The site on this Endozoicomonas helicase poses a mixed chemical problem. Its largely helical surface carries aromatic and aliphatic side chains next to lysines and arginines, so a binder has to cover greasy patches while leaving charged groups paired or in water. All structures and binding effects here are computed, not observed.

Target sequence: MKFRLLLWALGFMMKRASRKSQTFRKTLEGQDLTFQLSSKDGVARHYIVKDEQVYPVSGAITDPTFELSFASASKGFEILTAKNSQEAFMRGVQEQNIVATGDLSKMMWFQTMTSAMKG

Starting binder, 65 residues: SESFAFSIEDIIEALREFIEGYEEVMERLEAGGEPEDEDDEEIADMGEDVIEEMKELLAELEAKQ

A model of the two together, with the target as the first chain:
């Protein structure tokens, strides 16, 4: 519900930024990956990053380059909409409300990419 | 400030922009116009029920500010 719409809105934001912002596109240079945001209670969306663009796709994919899996849609919504996103993520991992899997270097890239969306 | 994930301010801005764009596109289509780009086509494919849910989501996030 709210989490599903949030994942859609994040995709819209990234897709639009890839078309409208040279600064954001520079964070996508050389990247060819798919990342997933999901919850244990069944909500999922994945995002294909290719050719300096972002293509959001509904649903789960097998073996994404990396994934952030939230304990529930409610927890995912709370964490992703927190004012202090770094603190919320760290606490989420500590409390086992987030399981991060996959390529750690691409998770670092993810942080760089999301920082470039600050407008 | 903190940069690991999306900021709530950016999410709010994106939702406002989408909702405003939706209203503009639908007004144009009702007047007999056509979608002007890929964003317009995506917007036109959204249902009114989904837009109302997005407005409710926006209001909830604004209340968290």
């Amino acid at each position: 519900m709210k989490f599903r719409l949030l994942l859609w809105a994040l995709g819209f934001m990234m897709k639009r930024a890839s078309r409208k912002s040279q600064t954001f596109r520079k964070t996508l240079e050389g990247q060819d990956l798919t990342f997933q945001l999901s919850s244990k209670d069944g909500v999922a969306r994945h995002y294909i990053v290719k050719d300096e663009q972002v293509y959001p796709v509904s649903g789960a994919i097998t073996d994404p380059t990396f994934e952030l899996s939230f304990a529930s849609a409610s927890k995912g919504f709370e964490i992703l909409t927190a004012k202090n996103s770094q603190e919320a993520f760290m606490r989420g991992v500590q409390e086992q409300n987030i399981v991060a899997t996959g390529d750690l270097s691409k998770m670092m890239w993810f942080q760089t990419m999301t920082s470039a969306m600050k407008g | 400030s903190e940069s690991f994930a999306f900021s709530i301010e950016d999410i709010i801005e994106a939702l406002r922009e989408f909702i405003e764009g939706y209203e503009e596109v639908m007004e144009r289509l009702e007047a007999g116009g056509e979608p002007e780009d890929e964003d317009d086509e995506e917007i036109a494919d959204m249902g009114e029920d989904v837009i109302e849910e997005m407005k409710e989501l926006l209001a909830e996030l604004e209340a968290k500010q």

The binder meets the target with an N-terminal loop and two helices. Each design mutates the best binder so far, called the template, and is compared with it. Mutations always refer to binder residues.

The I8->R/E17->Q/E53->D variant is predicted to bind about as well as the starting template. Binder R8 reaches further than isoleucine, lying against target T81, A82 and K83 and hydrogen bonding to the T81 backbone. Binder Q17 gives up the salt bridge to target R16 and rests on target F12 and M13, while position 53 still only grazes target L5. Gains and losses may cancel, and the template stays.

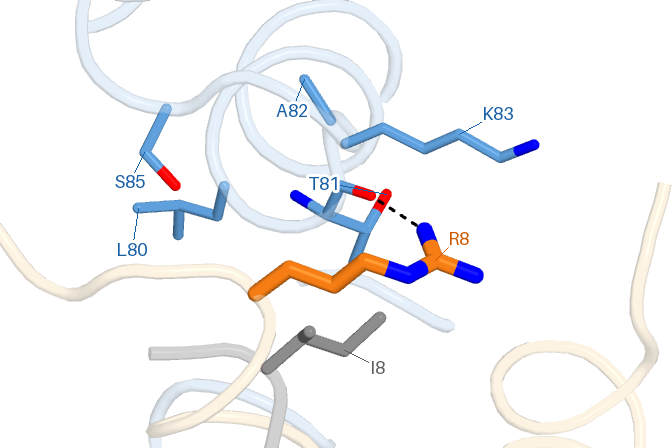
I8->R near target T81, A82 and K83, with the old side chain in gray, the new one in orange and target residues in blue. The close-ups each come from a single predicted structure, whose polar contacts are dashed; the description keeps to bonds found in a majority of the models.

Our model suggests that A5->L/I11->S enhances recognition of the target. Binder A5 hardly reached the surface, whereas leucine settles against target L80 and F89, a natural match for a branched hydrocarbon, and its backbone hydrogen bonds to target K118. Binder S11 trades isoleucine's packing on target L6 and L10 for a hydrogen bond to the target L80 backbone. Binder D10 also pairs with target K118. Either mutation could account for the gain, and both enter the template.

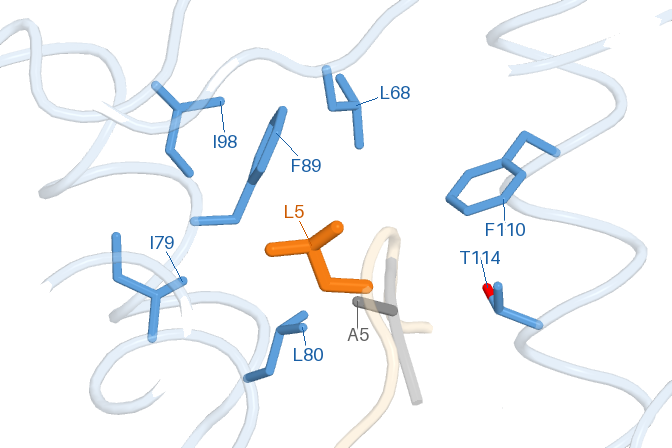
A5->L among target L80, F89 and F110.

A14->Y is evaluated next, and the predicted effect on binding is unfavorable. Binder A14 fits closely against target A9, L10 and M13. Tyrosine keeps M13 and reaches target M117 but leaves A9 and L10, and binder F4 loses its hold on target L68, F110 and T114. The ring is probably too large for a spot where the helices approach closely, so alanine stays.

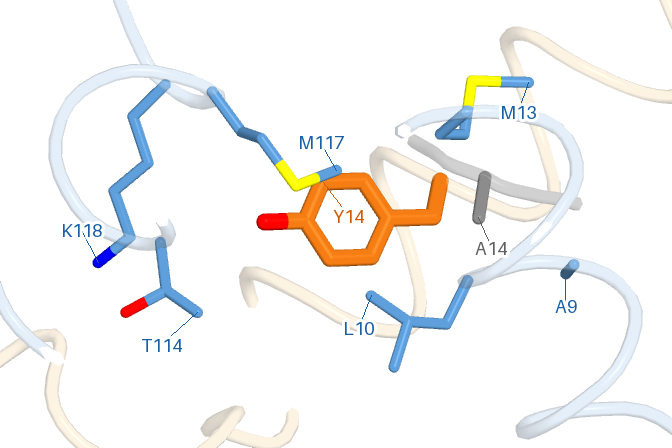
A14->Y beside target A9, L10, M13 and M117.

Under V50->Y, the interface is expected to become much stronger. Binder V50 only brushes target L5. Tyrosine spans the gap, packing against target M1 and L5 and hydrogen bonding to target R4. An aromatic ring with a polar tip plausibly suits this edge, where hydrophobic surface meets charge. Nothing else is mutated, so the credit belongs to Y50, which joins the template.

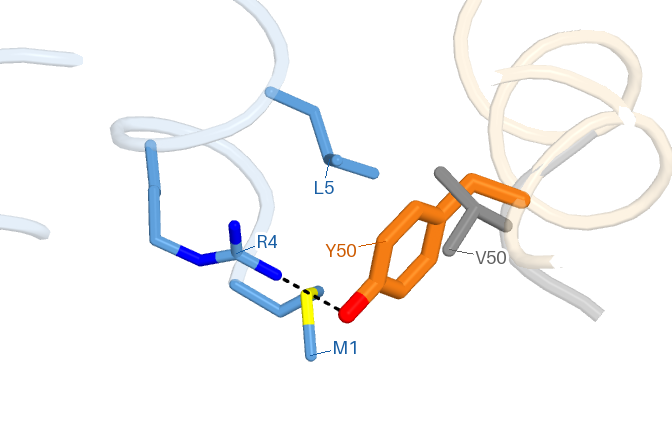
V50->Y with target M1, R4 and L5.

With S1->D/F6->T, the binder is predicted to bind more weakly than the template. Binder F6 nestles among target L10, M14, F110, T114 and M117. Threonine keeps only L10 and adds a hydrogen bond to the target L80 backbone. Position 1 makes glancing contact before and after, so the vacated hydrophobic pocket is the likelier cause. Neither mutation is kept.

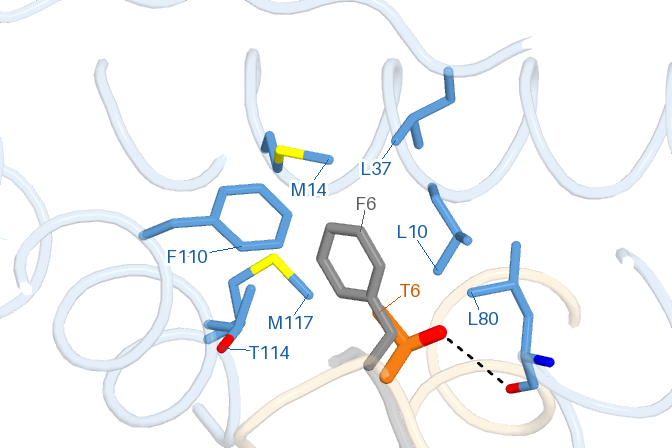
F6->T among target L10, M14, L80, F110 and M117.

For E42->M/L61->K against the template, the prediction is far weaker binding. The variant cannot be placed reliably on the target, so only the old contacts offer clues. Binder E42 lies on target W8 and forms a salt bridge with target K15, which methionine cannot do. Binder L61 covers target F77 and T81, where lysine would bring charge to a largely nonpolar contact. Either could be costly, and both are dropped.

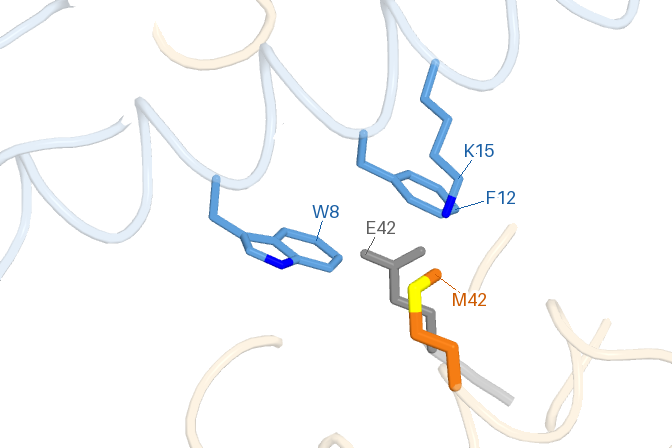
E42->M near target W8, F12 and K15, with the variant laid onto the template's pose.

Our model suggests that L5->R/D39->E hinders recognition. Binder R5 leaves target L80 and F89 for target Q111 and S115, and binder S3 and F4 lose their backbone hydrogen bonds to target T114. Binder E39 stays on target F12 but switches its salt bridges from target K15 and R19 to R16 and K20. Since that mutation preserves charge, the loss of leucine's packing seems the more likely problem. The template is unchanged.

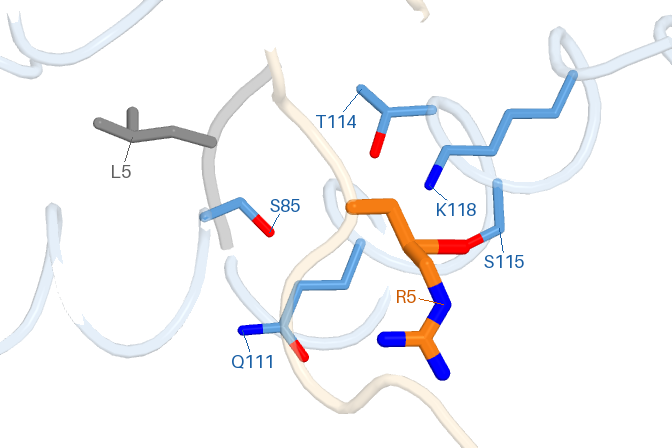
L5->R near target Q111 and S115, with the template laid onto the variant's pose.

The computed call on S3->N/L15->V/D39->K is unfavorable. Binder N3 loses serine's hydrogen bond to target S85 but gains contact with target T114, S115 and K118, while neighboring binder F4 slips from target L68 and F110. Position 15 remains marginal. Binder K39 forfeits the salt bridges to target K15 and R19 and puts like charges together. Repulsion is a reasonable but unisolated explanation, and the set is discarded.

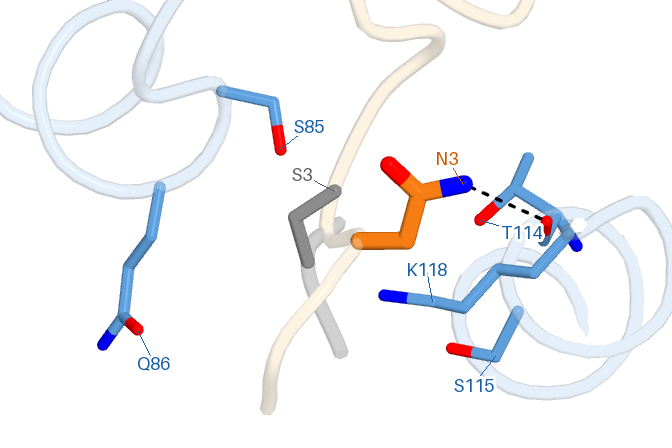
S3->N with target S85, T114, S115 and K118.

Under L5->E/M46->V/Y50->A, the modelled interface becomes much weaker. Binder E5 finds a hydrogen bond to target Q86 and a salt bridge to target K118 but abandons target L80 and F89. Binder V46 still contacts target W8. Binder A50 loses target M1 and R4 and scarcely reaches target L5. The new polar contacts apparently cannot repay the lost packing, though the blame cannot be apportioned. None carries forward.

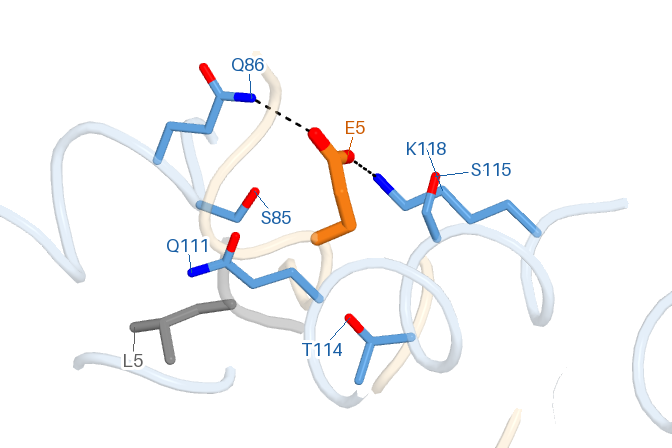
L5->E near target Q86 and K118, with the template laid onto the variant's pose.

With F6->Y/E13->S/I43->L, the binder is expected to bind more weakly than the template. Binder Y6 keeps most of phenylalanine's neighbors but loses target M117, and its hydroxyl may be poorly satisfied in such greasy surroundings. Binder S13 largely withdraws from target M13, while binder L43 stays on target F12. Binder Y50 also loses target L5. No single cause stands out, and the template stays.

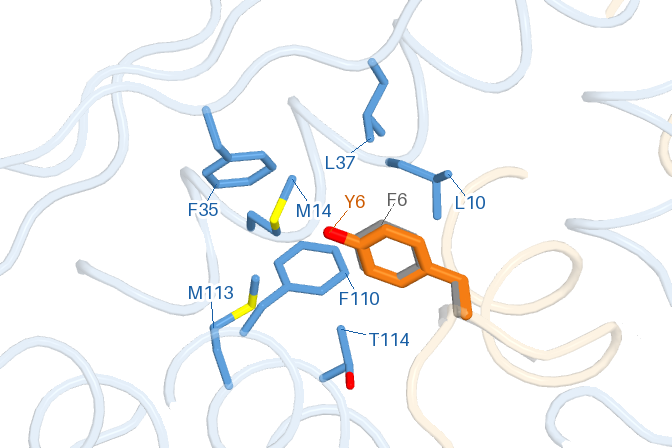
F6->Y among target L10, M14, F110 and T114.

The F6->S/E42->D/I43->W variant is predicted to bind far more weakly than the template, and no trustworthy bound structure emerges. Serine could not fill the pocket that binder F6 occupies. Aspartate shortens binder position 42's reach toward target W8 and K15, and tryptophan may crowd target F12, where binder I43 sits. These explanations are guesses from the old contacts. All three mutations are dropped.

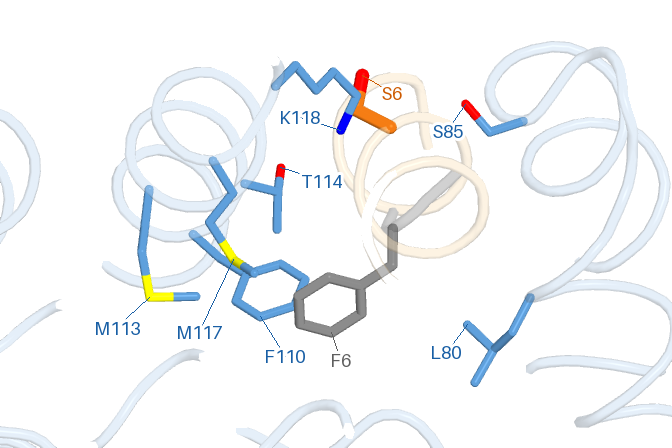
F6->S near target F110, T114 and M117, with the variant laid onto the template's pose.

Our model suggests that F4->Y has little effect on recognition. Binder Y4 keeps target F89, M107 and Q111, but loses target L68 and F110 and the backbone hydrogen bonds to target Q86 and T114. The contacts do not explain why this costs so little, though the retained ring may do most of the work. Binder F4 stays.

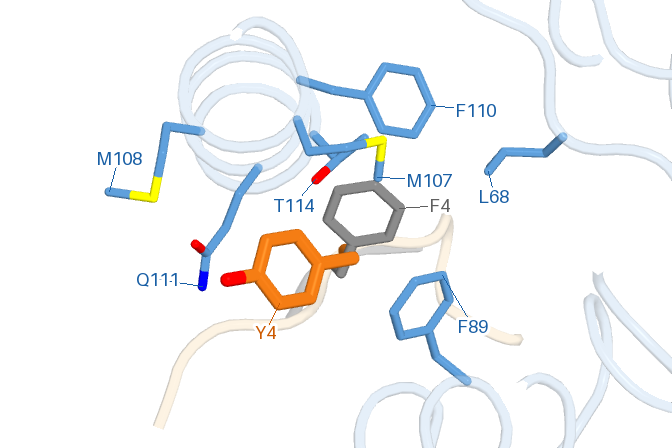
F4->Y among target L68, F89, M107, F110 and Q111.

For I8->L/E17->R/E20->R, the predicted effect on binding is favorable. Binder I8 rests on target T81 and A82; leucine lies against target T81 and K83 and makes a backbone-to-backbone hydrogen bond with A82. That bond also forms with isoleucine in several rejected designs, so it is an incomplete explanation. Binder R17 exchanges the salt bridge to target R16 for packing on target M13, presumably through its hydrocarbon stem. Position 20 has no lasting contact either way. All three enter the template, with the credit unassigned.

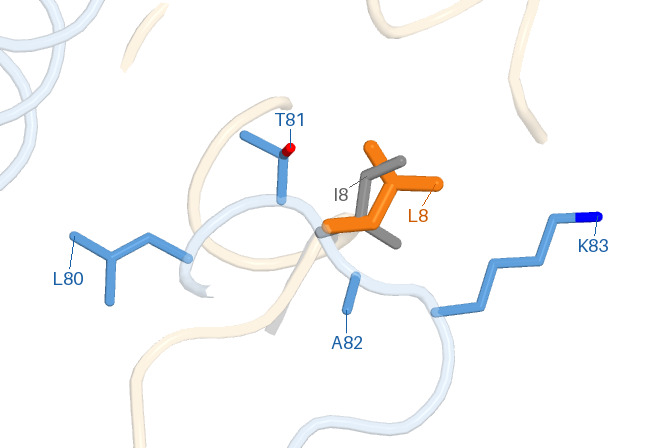
I8->L along target T81, A82 and K83.

Under E2->N/D10->T/E27->A, the interface is expected to become neither stronger nor weaker. Binder T10 loses aspartate's salt bridge to target K118 but still lies against that lysine and adds target M117, perhaps an even trade. Binder position 2 only skims the target, and position 27 has no consistent contact. The template is retained.

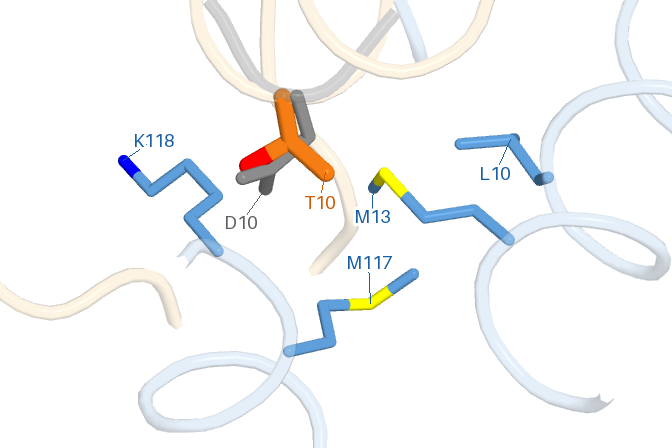
D10->T beside target M117 and K118.

With M54->F, the binder is predicted to bind about as strongly as the template. Both side chains pack against target L5 and W8, suggesting that this patch accepts either a flexible hydrophobe or an aromatic ring. Binder D39 loses contact with target F12, at no evident cost. Binder M54 stays.

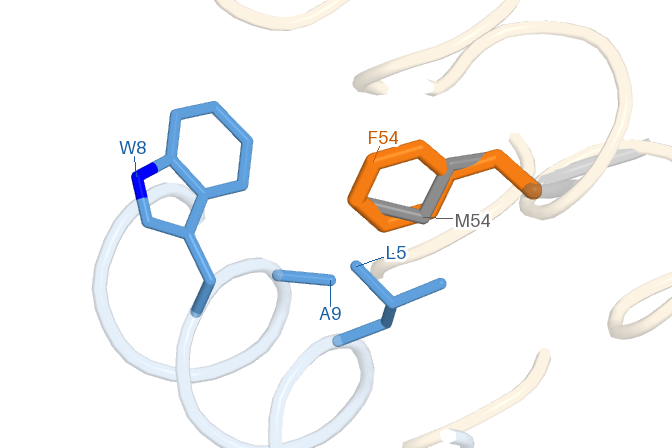
M54->F with target L5, W8 and A9.

For D10->T/D39->E/M54->F against the template, the prediction is about equal binding. Binder T10 trades target K118 for M117, and binder F54 keeps target L5 and W8. In this template, binder D39 forms salt bridges with target K15, R16 and R19. Glutamate pairs only with R16 but remains on target F12, which binder F18 now also contacts. Keeping a negative charge here may suffice. Nothing is adopted.

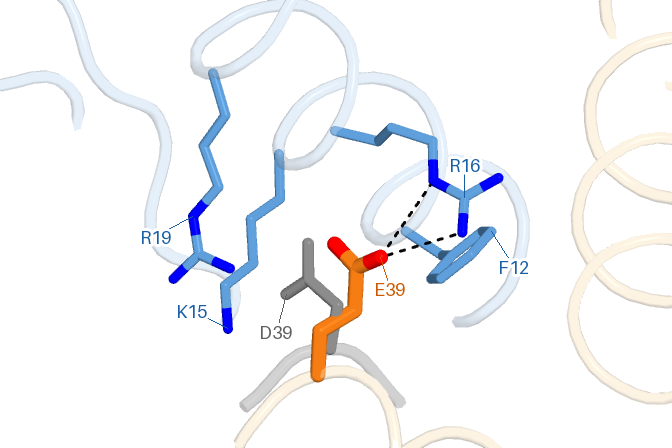
D39->E facing target F12, K15, R16 and R19.

Our model suggests that S1->D/D39->E/M54->F leaves recognition about the same. Binder position 1 shifts from grazing target Q86 to grazing S115. Binder E39 pairs with target R16 and R19 but not K15, and binder F54 again covers target L5 and W8. The flexible basic side chains seem able to accommodate either acid. The template stands.

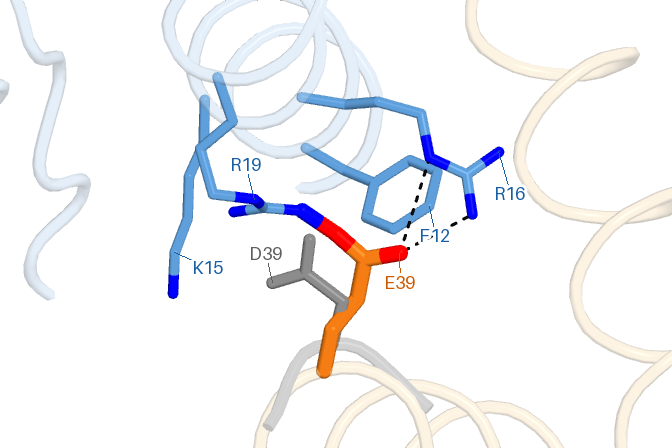
D39->E with target F12, K15, R16 and R19.

The best design overall carries A5->L/I8->L/S11 in place of I11, together with E17->R/E20->R/V50->Y. It is predicted to bind far better than the starting binder, and its modelled interface is confident.

Best binder: SESFLFSLEDSIEALRRFIRGYEEVMERLEAGGEPEDEDDEEIADMGEDYIEEMKELLAELEAKQ

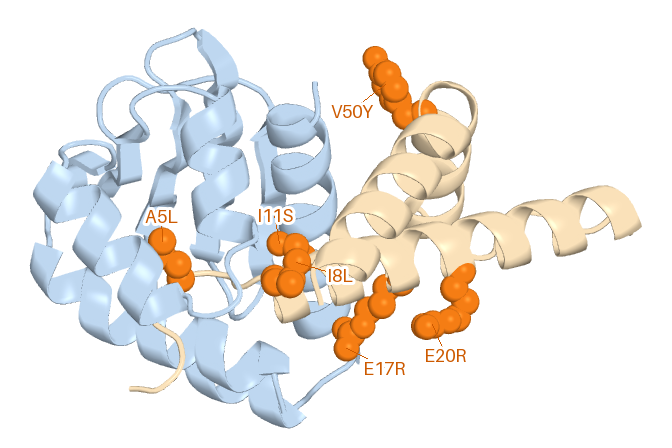
The whole final complex, with the target in pale blue, the binder in pale orange and side chains that differ from the start as orange spheres.

The predictions favor hydrophobic anchors in the binder's N-terminal loop: phenylalanine or tyrosine at position 4 against target F89 and M107, leucine at 5 against target L80 and F89, and phenylalanine at 6 among target L10, M14, F110 and M117. Designs with a charge at 5 or any tested replacement at 6 fare worse, although all carry other mutations. In the first helix, the favored design has L8 along target T81 to K83, S11 bonded to the target L80 backbone, R17 on target M13, and a small alanine at 14, where tyrosine alone lowers predicted binding.

In the second helix, the clearest preference is binder Y50 over target M1 and L5. That contact survives in the final model while the hydrogen bond to target R4 does not, which points toward packing as its main contribution. Binder position 54 takes methionine or phenylalanine against target L5 and W8, and binder L61 covers target F77 and T81. Acids at binder positions 39 and 42 complement the target's K15, R16 and R19, with either acid tolerated at 39. On this evidence, the predictions argue against shrinking position 50, adding bulk at 14, reversing the charge at 39, or trading the hydrophobic anchors for polar contacts.